# Nanobody substitutions at the surface of a Thioclava oxidoreductase

The target was an oxidoreductase from Thioclava, possibly a single domain of it: MTQIVSKDGFVADQFADLERLAPEDYRPGAALALGPTADPGALAEQLSSAPLVEITVGGFGDGREFSIGALLRRQGYRGHLRACGPLLVDQFRALIRCGFDDIALPDEMAERQPEAQWRAVPFETGYRARLLNA

The starting nanobody, numbered sequentially rather than by an antibody scheme: QVQLVESGGGLVQAGGSLRLSCAASGSNLDAYMQGWYRQAPGKQRELVAAIFIDGLIIYADSVKGRFTLSRDNAKNTVYLQMNSLKPEDTAVYYCNVQSRRAYWGQGTQVTVSS

Here is the predicted structure of the unmutated complex.
């Protein structure tokens, strides 16, 4: 079970009913599921039709999801960008700045960091939007 | 706040036609994709047809040549003309407006009898 955390706190997964497919099995309109070794440069066709990209984070201290997400936004991906895995509030704040829209947490991790902490994150929406949507 | 209103669903015999419409109210200026998904009971929601901000239109393979998506930008409305309907097209059809967030309509039932 996972919890979706956005800048608005815990929210319903608007994509819960969509199939998650890896790049090699991708069909247009499904969610695109990426691992921590994904190469965004090889995914232009899949990205053109994916309403959601989910990037599974690697182990502790990996951080490759930040680079993958930044490259996706630079390539013009305009859909919903999500990081999945055991993430902390500080990592969430950094991911939002890099252009992620939300995260998916295991329930255990969500319970350890109360919703008020996630809601307290100051979002400089103009700054983030200018960096990632330009 | 974006609101989506679907219409045009119903019961039709195989080989028949229906036209779905989805009117969007509010702002969709930041939307990059708009179109239709469908969901049959016990199945995942799948793309039927979508139009992108650059004008590209894509269709699911199962509906190519039978369904036509069009958009009236002045009315913020997309239309799905469904011809040569098959029982396999039976589903709830959901209008979708996609930006960094997804907006879904409430769904309209399409039932195709054999």

All structures and binding effects described here were computed, and none was measured experimentally.

## CDR3 and CDR1 around target Arg78 and Asp101

The first variant changed binder arginine 100 to lysine and was predicted to bind far more weakly. Arg100, in CDR3, had formed a salt bridge with target Asp101 and a hydrogen bond to the backbone of target Gly99, while its own backbone bonded to target His80. It also lay against target Arg73 despite their like charges. The lysine variant could not be placed reliably, which suggested that positive charge alone could not replace arginine's flat, hydrogen-bonding guanidinium group.

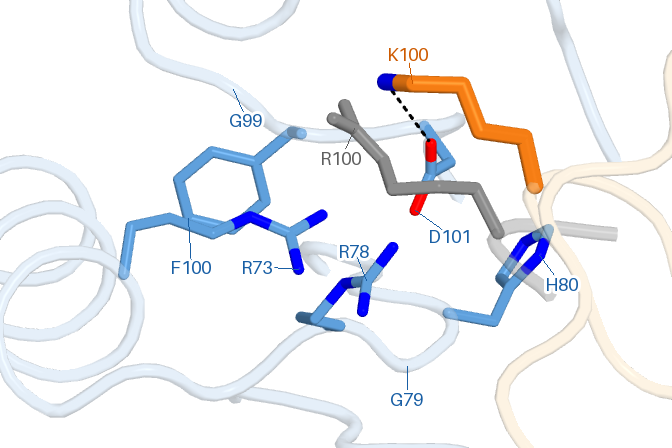
Arginine 100 to lysine near target Arg73, Gly99 and Asp101, with the old side chain gray, the new one orange and target residues blue. Throughout, dashed lines are the polar contacts of just the one model drawn; the description keeps to bonds found in a majority of the models.

Changing binder arginine 100 to histidine sharply decreased predicted affinity. No dependable binding arrangement emerged. Histidine is shorter and mostly neutral, so it probably could not maintain the salt bridge with target Asp101.

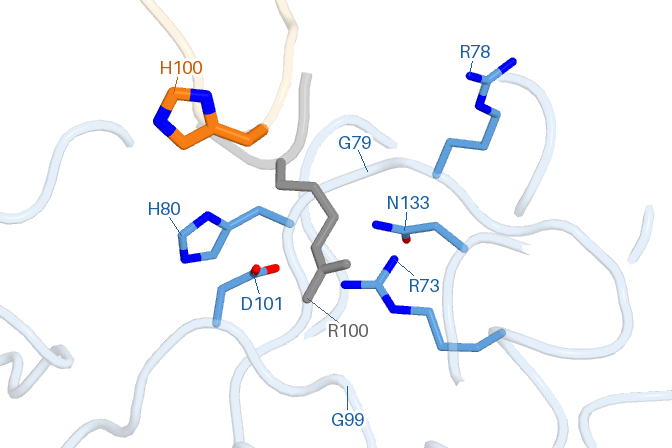
Arginine 100 to histidine, overlaid on the parent's pose, with target Arg73, His80 and Asp101.

In CDR1, the substitution of tyrosine 32 to isoleucine was predicted to diminish binding greatly. Binder Tyr32 had rested against target Arg78 and Gly79 and hydrogen-bonded to the backbone of target Ala50. The variant's placement was uncertain, but a short, branched side chain offers neither the ring nor the hydroxyl that seemed to suit these loops.

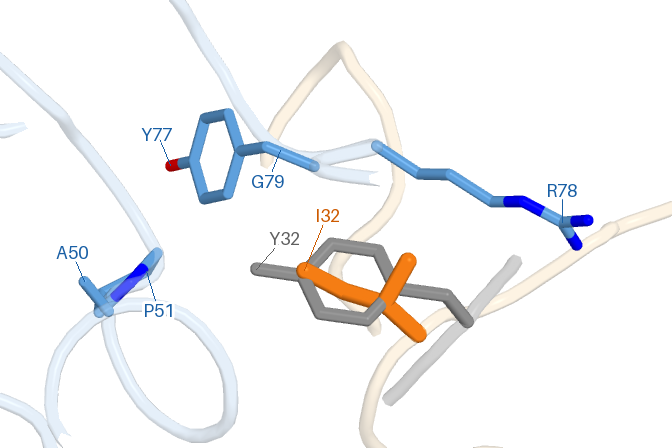
Tyrosine 32 to isoleucine beside target Ala50, Arg78 and Gly79.

With binder arginine 100 changed to methionine, the modelled interface deteriorated severely, leaving no trustworthy orientation. Methionine is long and flexible but uncharged, so reach without a polar tip appeared insufficient.

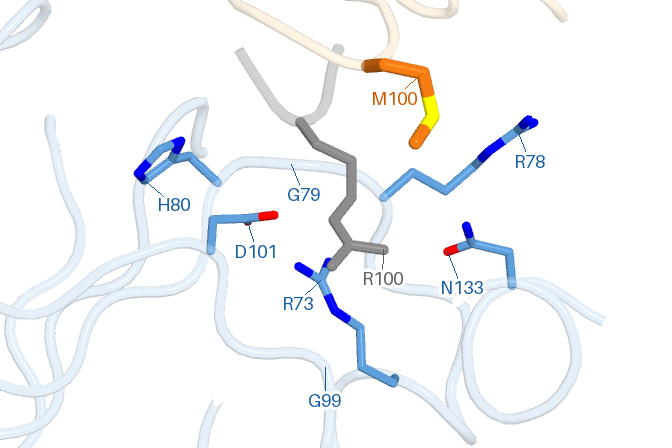
Arginine 100 to methionine, overlaid on the parent's pose, near target Arg73, Gly99 and Asp101.

Binder arginine 100 to leucine was also predicted to bind much more weakly. The complex was again poorly defined, plausibly because a hydrocarbon cannot bond to the target's carboxylate or backbone. The starting design remained the parent sequence, on which the next substitution was made.

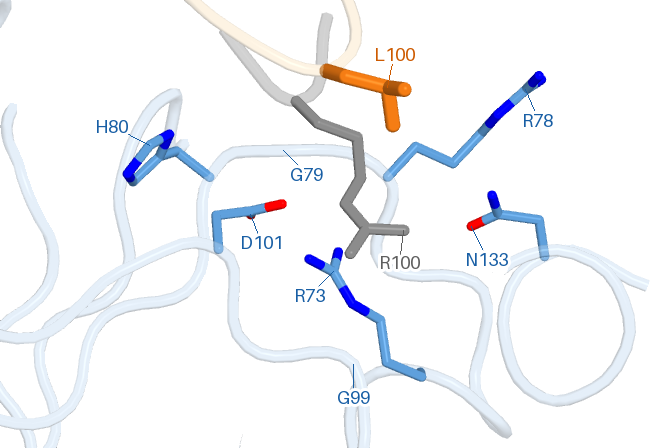
Arginine 100 to leucine, overlaid on the parent's pose, with target His80, Gly99 and Asp101.

## CDR2 beside target Pro28, Ser48 and Ser49

Changing binder isoleucine 58 to leucine increased predicted affinity. Ile58 had only grazed target Pro28 and Ser49, whereas Leu58 settled against Pro28. Moving the branch farther from the backbone may have given a better fit to the proline ring. Elsewhere, the backbone of binder Ala102 gained a hydrogen bond to target Gln14. This variant became the parent sequence.

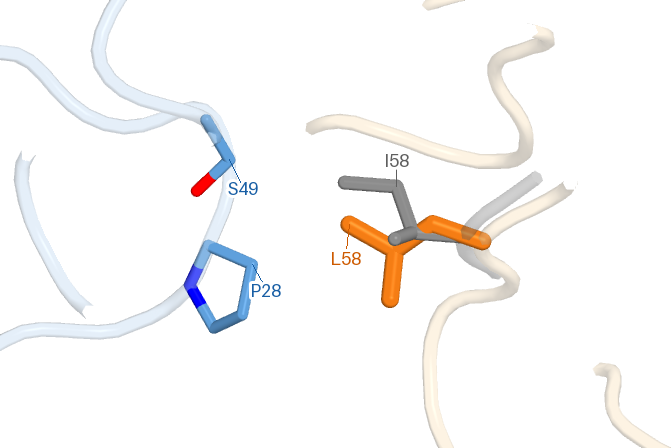
Isoleucine 58 to leucine beside target Pro28 and Ser49.

The substitution of binder phenylalanine 52 to asparagine was predicted to boost binding. The ring had lain against target Ser48 and Ser49, in a helix, and the smaller amide instead hydrogen-bonded to Ser48. New contacts also formed between binder Met33 and target Ser49, binder Ile53 and target Arg78, and binder Gln98 and target Phe15. A polar partner probably suited the serines, and the reduced bulk may have let other residues approach. Asn52 was carried forward with Leu58.

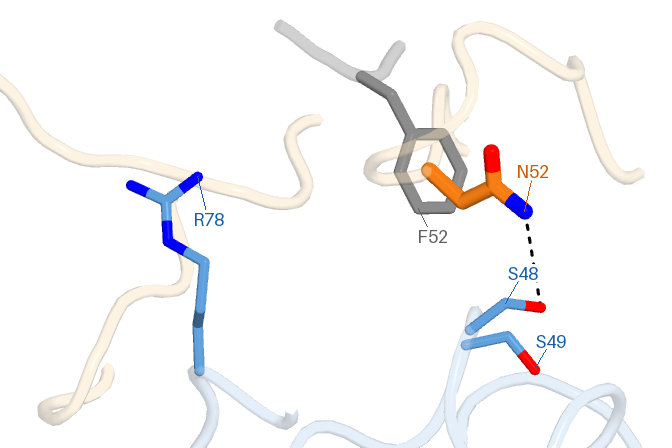
Phenylalanine 52 to asparagine with target Ser48, Ser49 and Arg78.

When binder leucine 58 was changed to glutamate, predicted affinity decreased steeply. In the current parent, Leu58 leaned on target Ser49, but the variant had no reliable placement. A carboxylate may have been costly to strip of water where a nonpolar side chain had fitted. Leucine was retained.

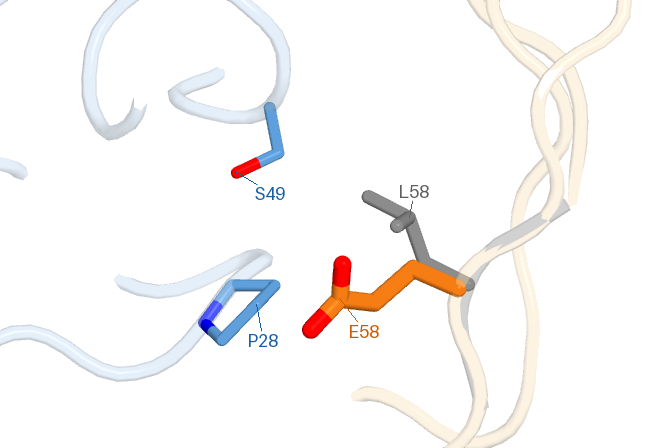
Leucine 58 to glutamate, overlaid on the parent's pose, near target Pro28 and Ser49.

## CDR3 along target His80 and Phe15

Binder arginine 100 to threonine made the modelled interface deteriorate markedly. Thr100 kept the backbone hydrogen bond to target His80 but lost the contacts with target Arg73, Gly99 and Asp101. Binder Ile53 also parted from target Arg78. The surviving bond, which needs no particular side chain, was apparently not enough.

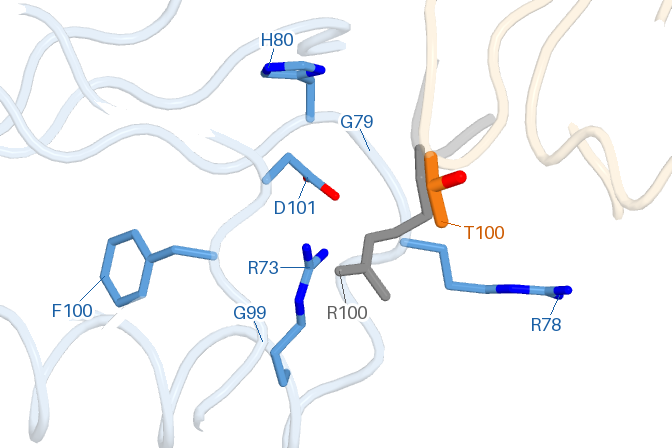
Arginine 100 to threonine with target Arg73, His80, Gly99 and Asp101.

Changing binder serine 99 to glycine left predicted affinity about the same. Both residues merely brushed target Arg78, Gly79 and His80, so the serine hydroxyl seemed to contribute little. The parent sequence stayed as it was.

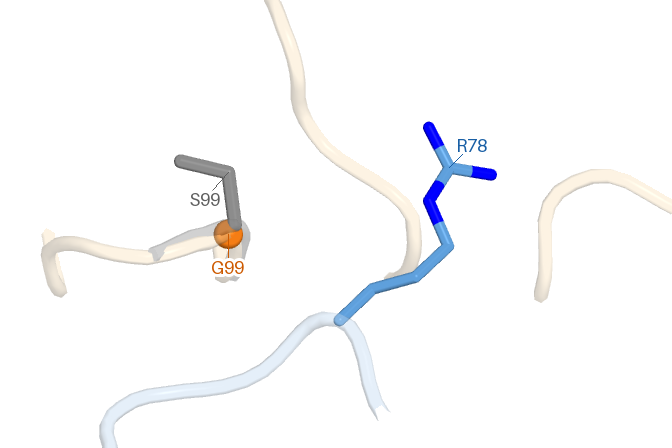
Serine 99 to glycine near target Arg78.

A variant taking binder arginine 100 to asparagine was predicted to bind far more weakly. The short, neutral Asn100 held no persistent contact with the target. Binder Gln98 also lost its contact with target Phe15 and its hydrogen bond to the backbone of target Pro51, and binder Ala102 lost its bond to target Gln14. This suggested that Arg100 helped seat the surrounding loop.

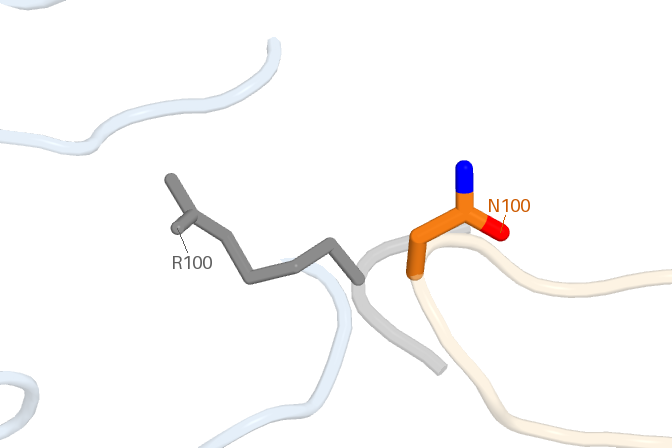
Arginine 100 to asparagine, with the parent binder overlaid on the new pose and no target residue near enough to draw.

The substitution of binder alanine 102 to phenylalanine was predicted to diminish binding. Phe102 preserved the backbone bond to target Gln14 and the contact with target Phe15, and also reached target Pro51, but the nanobody shifted. Binder Tyr32 gained a hydrogen bond to the backbone of target Arg78 while losing touch with target Gly79, and binder Met33 and Ile53 left target Ser49 and Arg78, respectively. The ring's local gain seemed to cost a better fit elsewhere, and alanine was kept.

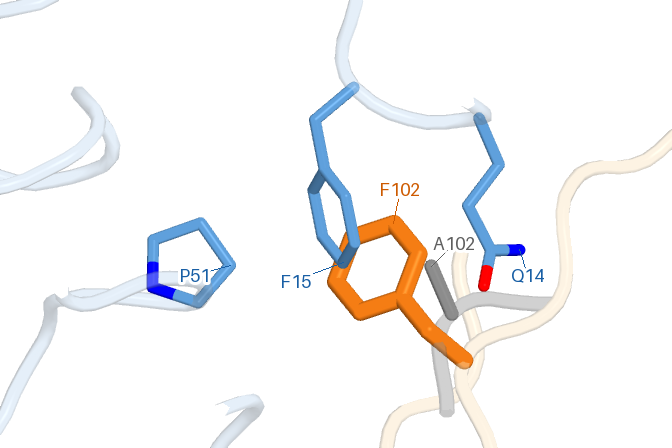
Alanine 102 to phenylalanine beside target Gln14, Phe15 and Pro51.

## CDR1 and CDR3 around the target's Arg78 loop

Changing binder tyrosine 32 to tryptophan improved the modelled interface. Trp32 kept the contacts with target Arg78 and Gly79 and spread across target Ser49, Ala50 and Pro51, hydrogen-bonding to the backbone of Arg78 in place of Ala50. Binder Ile53 lost its contact with target Arg78, and binder Gln98 lost both its contact with target Phe15 and its bond to target Pro51. The broader indole ring apparently outweighed these losses, and Trp32 joined the parent sequence.

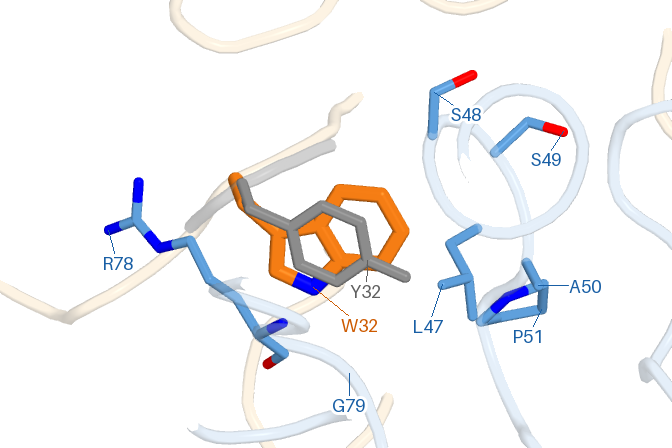
Tyrosine 32 to tryptophan among target Ser49, Ala50, Pro51, Arg78 and Gly79.

Next door, binder alanine 31 to isoleucine was predicted to bind about as tightly as the parent. Either side chain only skimmed target Arg78, so the added bulk seemed to find nothing useful to cover. It was not adopted.

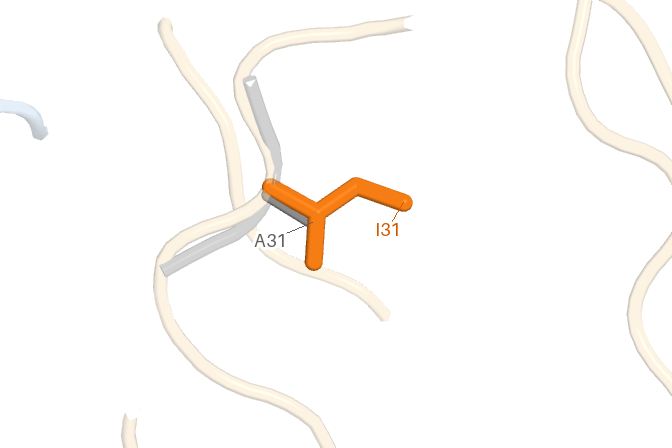
Alanine 31 to isoleucine, with no target residue near enough to draw.

In CDR3, changing arginine 101 to glutamine made little difference to predicted affinity. Old and new residues alike had only marginal contact with target Gln14 and His80. Unlike its neighbour Arg100, binder Arg101 had no salt bridge with the target to lose. The parent sequence was kept.

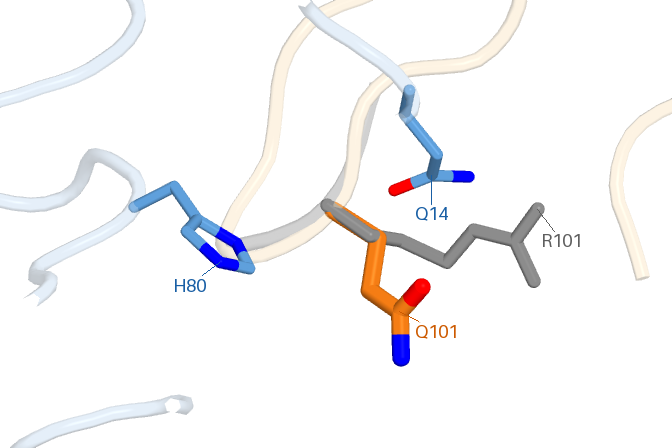
Arginine 101 to glutamine near target Gln14 and His80.

With binder serine 99 changed to glutamine, the modelled interface was essentially unchanged, and serine stayed. Contact with target Arg78, Gly79 and His80 remained faint. Together with the glycine variant, this suggested a position tolerant of different sizes.

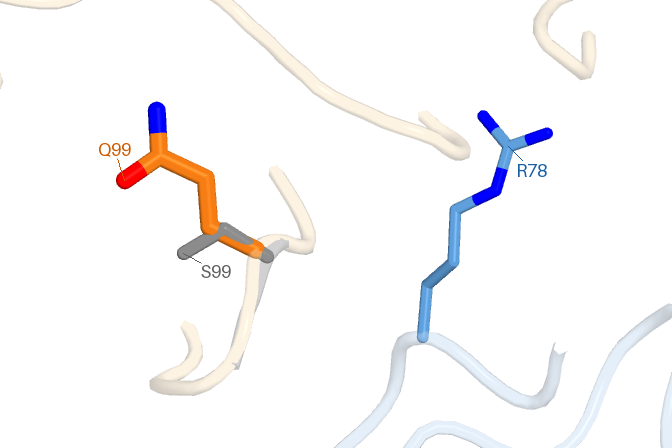
Serine 99 to glutamine near target Arg78.

The CDR1 substitution of aspartate 30 to glutamate left predicted binding roughly level and was not carried forward. Binder Asp30 had scarcely reached target Arg78, and Glu30 made no lasting contact. Lengthening the acid did not produce a salt bridge, despite the opposite charge nearby.

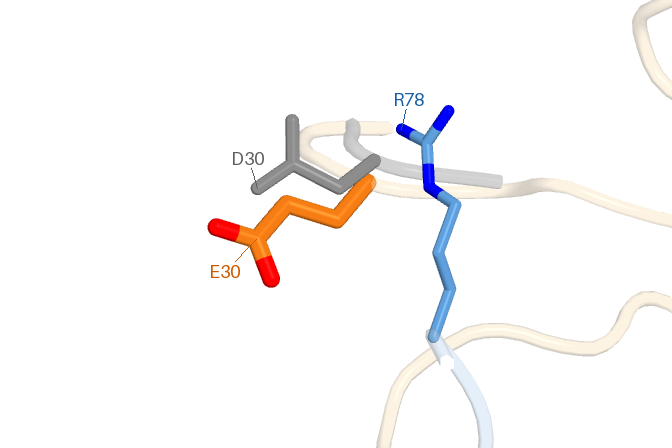
Aspartate 30 to glutamate near target Arg78.

## The interface as a whole

The best design combined isoleucine 58 to leucine, phenylalanine 52 to asparagine and tyrosine 32 to tryptophan. It was predicted to bind far more tightly than the starting nanobody, and its interface was modelled with confidence.

Its sequence was: QVQLVESGGGLVQAGGSLRLSCAASGSNLDAWMQGWYRQAPGKQRELVAAINIDGLILYADSVKGRFTLSRDNAKNTVYLQMNSLKPEDTAVYYCNVQSRRAYWGQGTQVTVSS

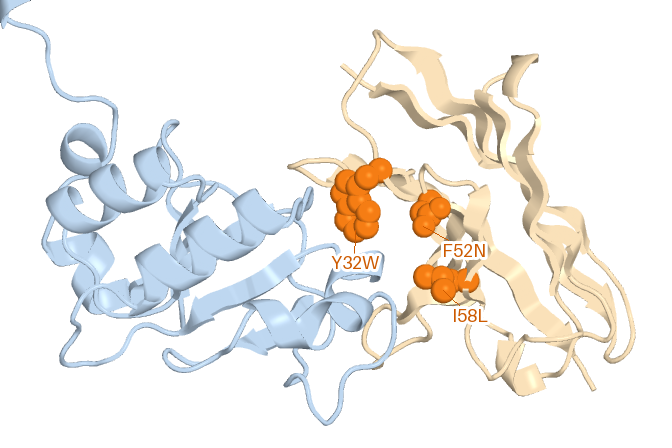
The final complex, with the target pale blue, the binder pale orange and side chains that differ from the start as orange spheres.

The nanobody mostly engaged target loops, partly through framework residues that were never varied. Binder Tyr37 lay against target Leu18 and bonded to the backbone of target Gly29, while binder Leu47 covered target Pro28 and Gly29. Binder Arg45 formed a salt bridge and a backbone hydrogen bond with target Asp17, binder Gln39 and Gln44 met target Asp17 and Glu19, respectively, and binder Trp104 bonded to the backbone of target Gln14.

Among the binder positions varied, the predictions favored arginine at 100, facing target Asp101 and Gly99, and a broad aromatic hydrogen-bond donor at 32, with tryptophan ahead of tyrosine. They also favored a small polar amide at 52 and leucine at 58, although neither was among the final model's main contacts, so their benefit may have been partly indirect. Positions 30, 31, 99 and 101 tolerated the substitutions tried without gaining from them. The choices to avoid, by these predictions, were isoleucine at 32, glutamate at 58, a bulky ring in place of alanine at 102, and every tested replacement for Arg100, even the positively charged lysine.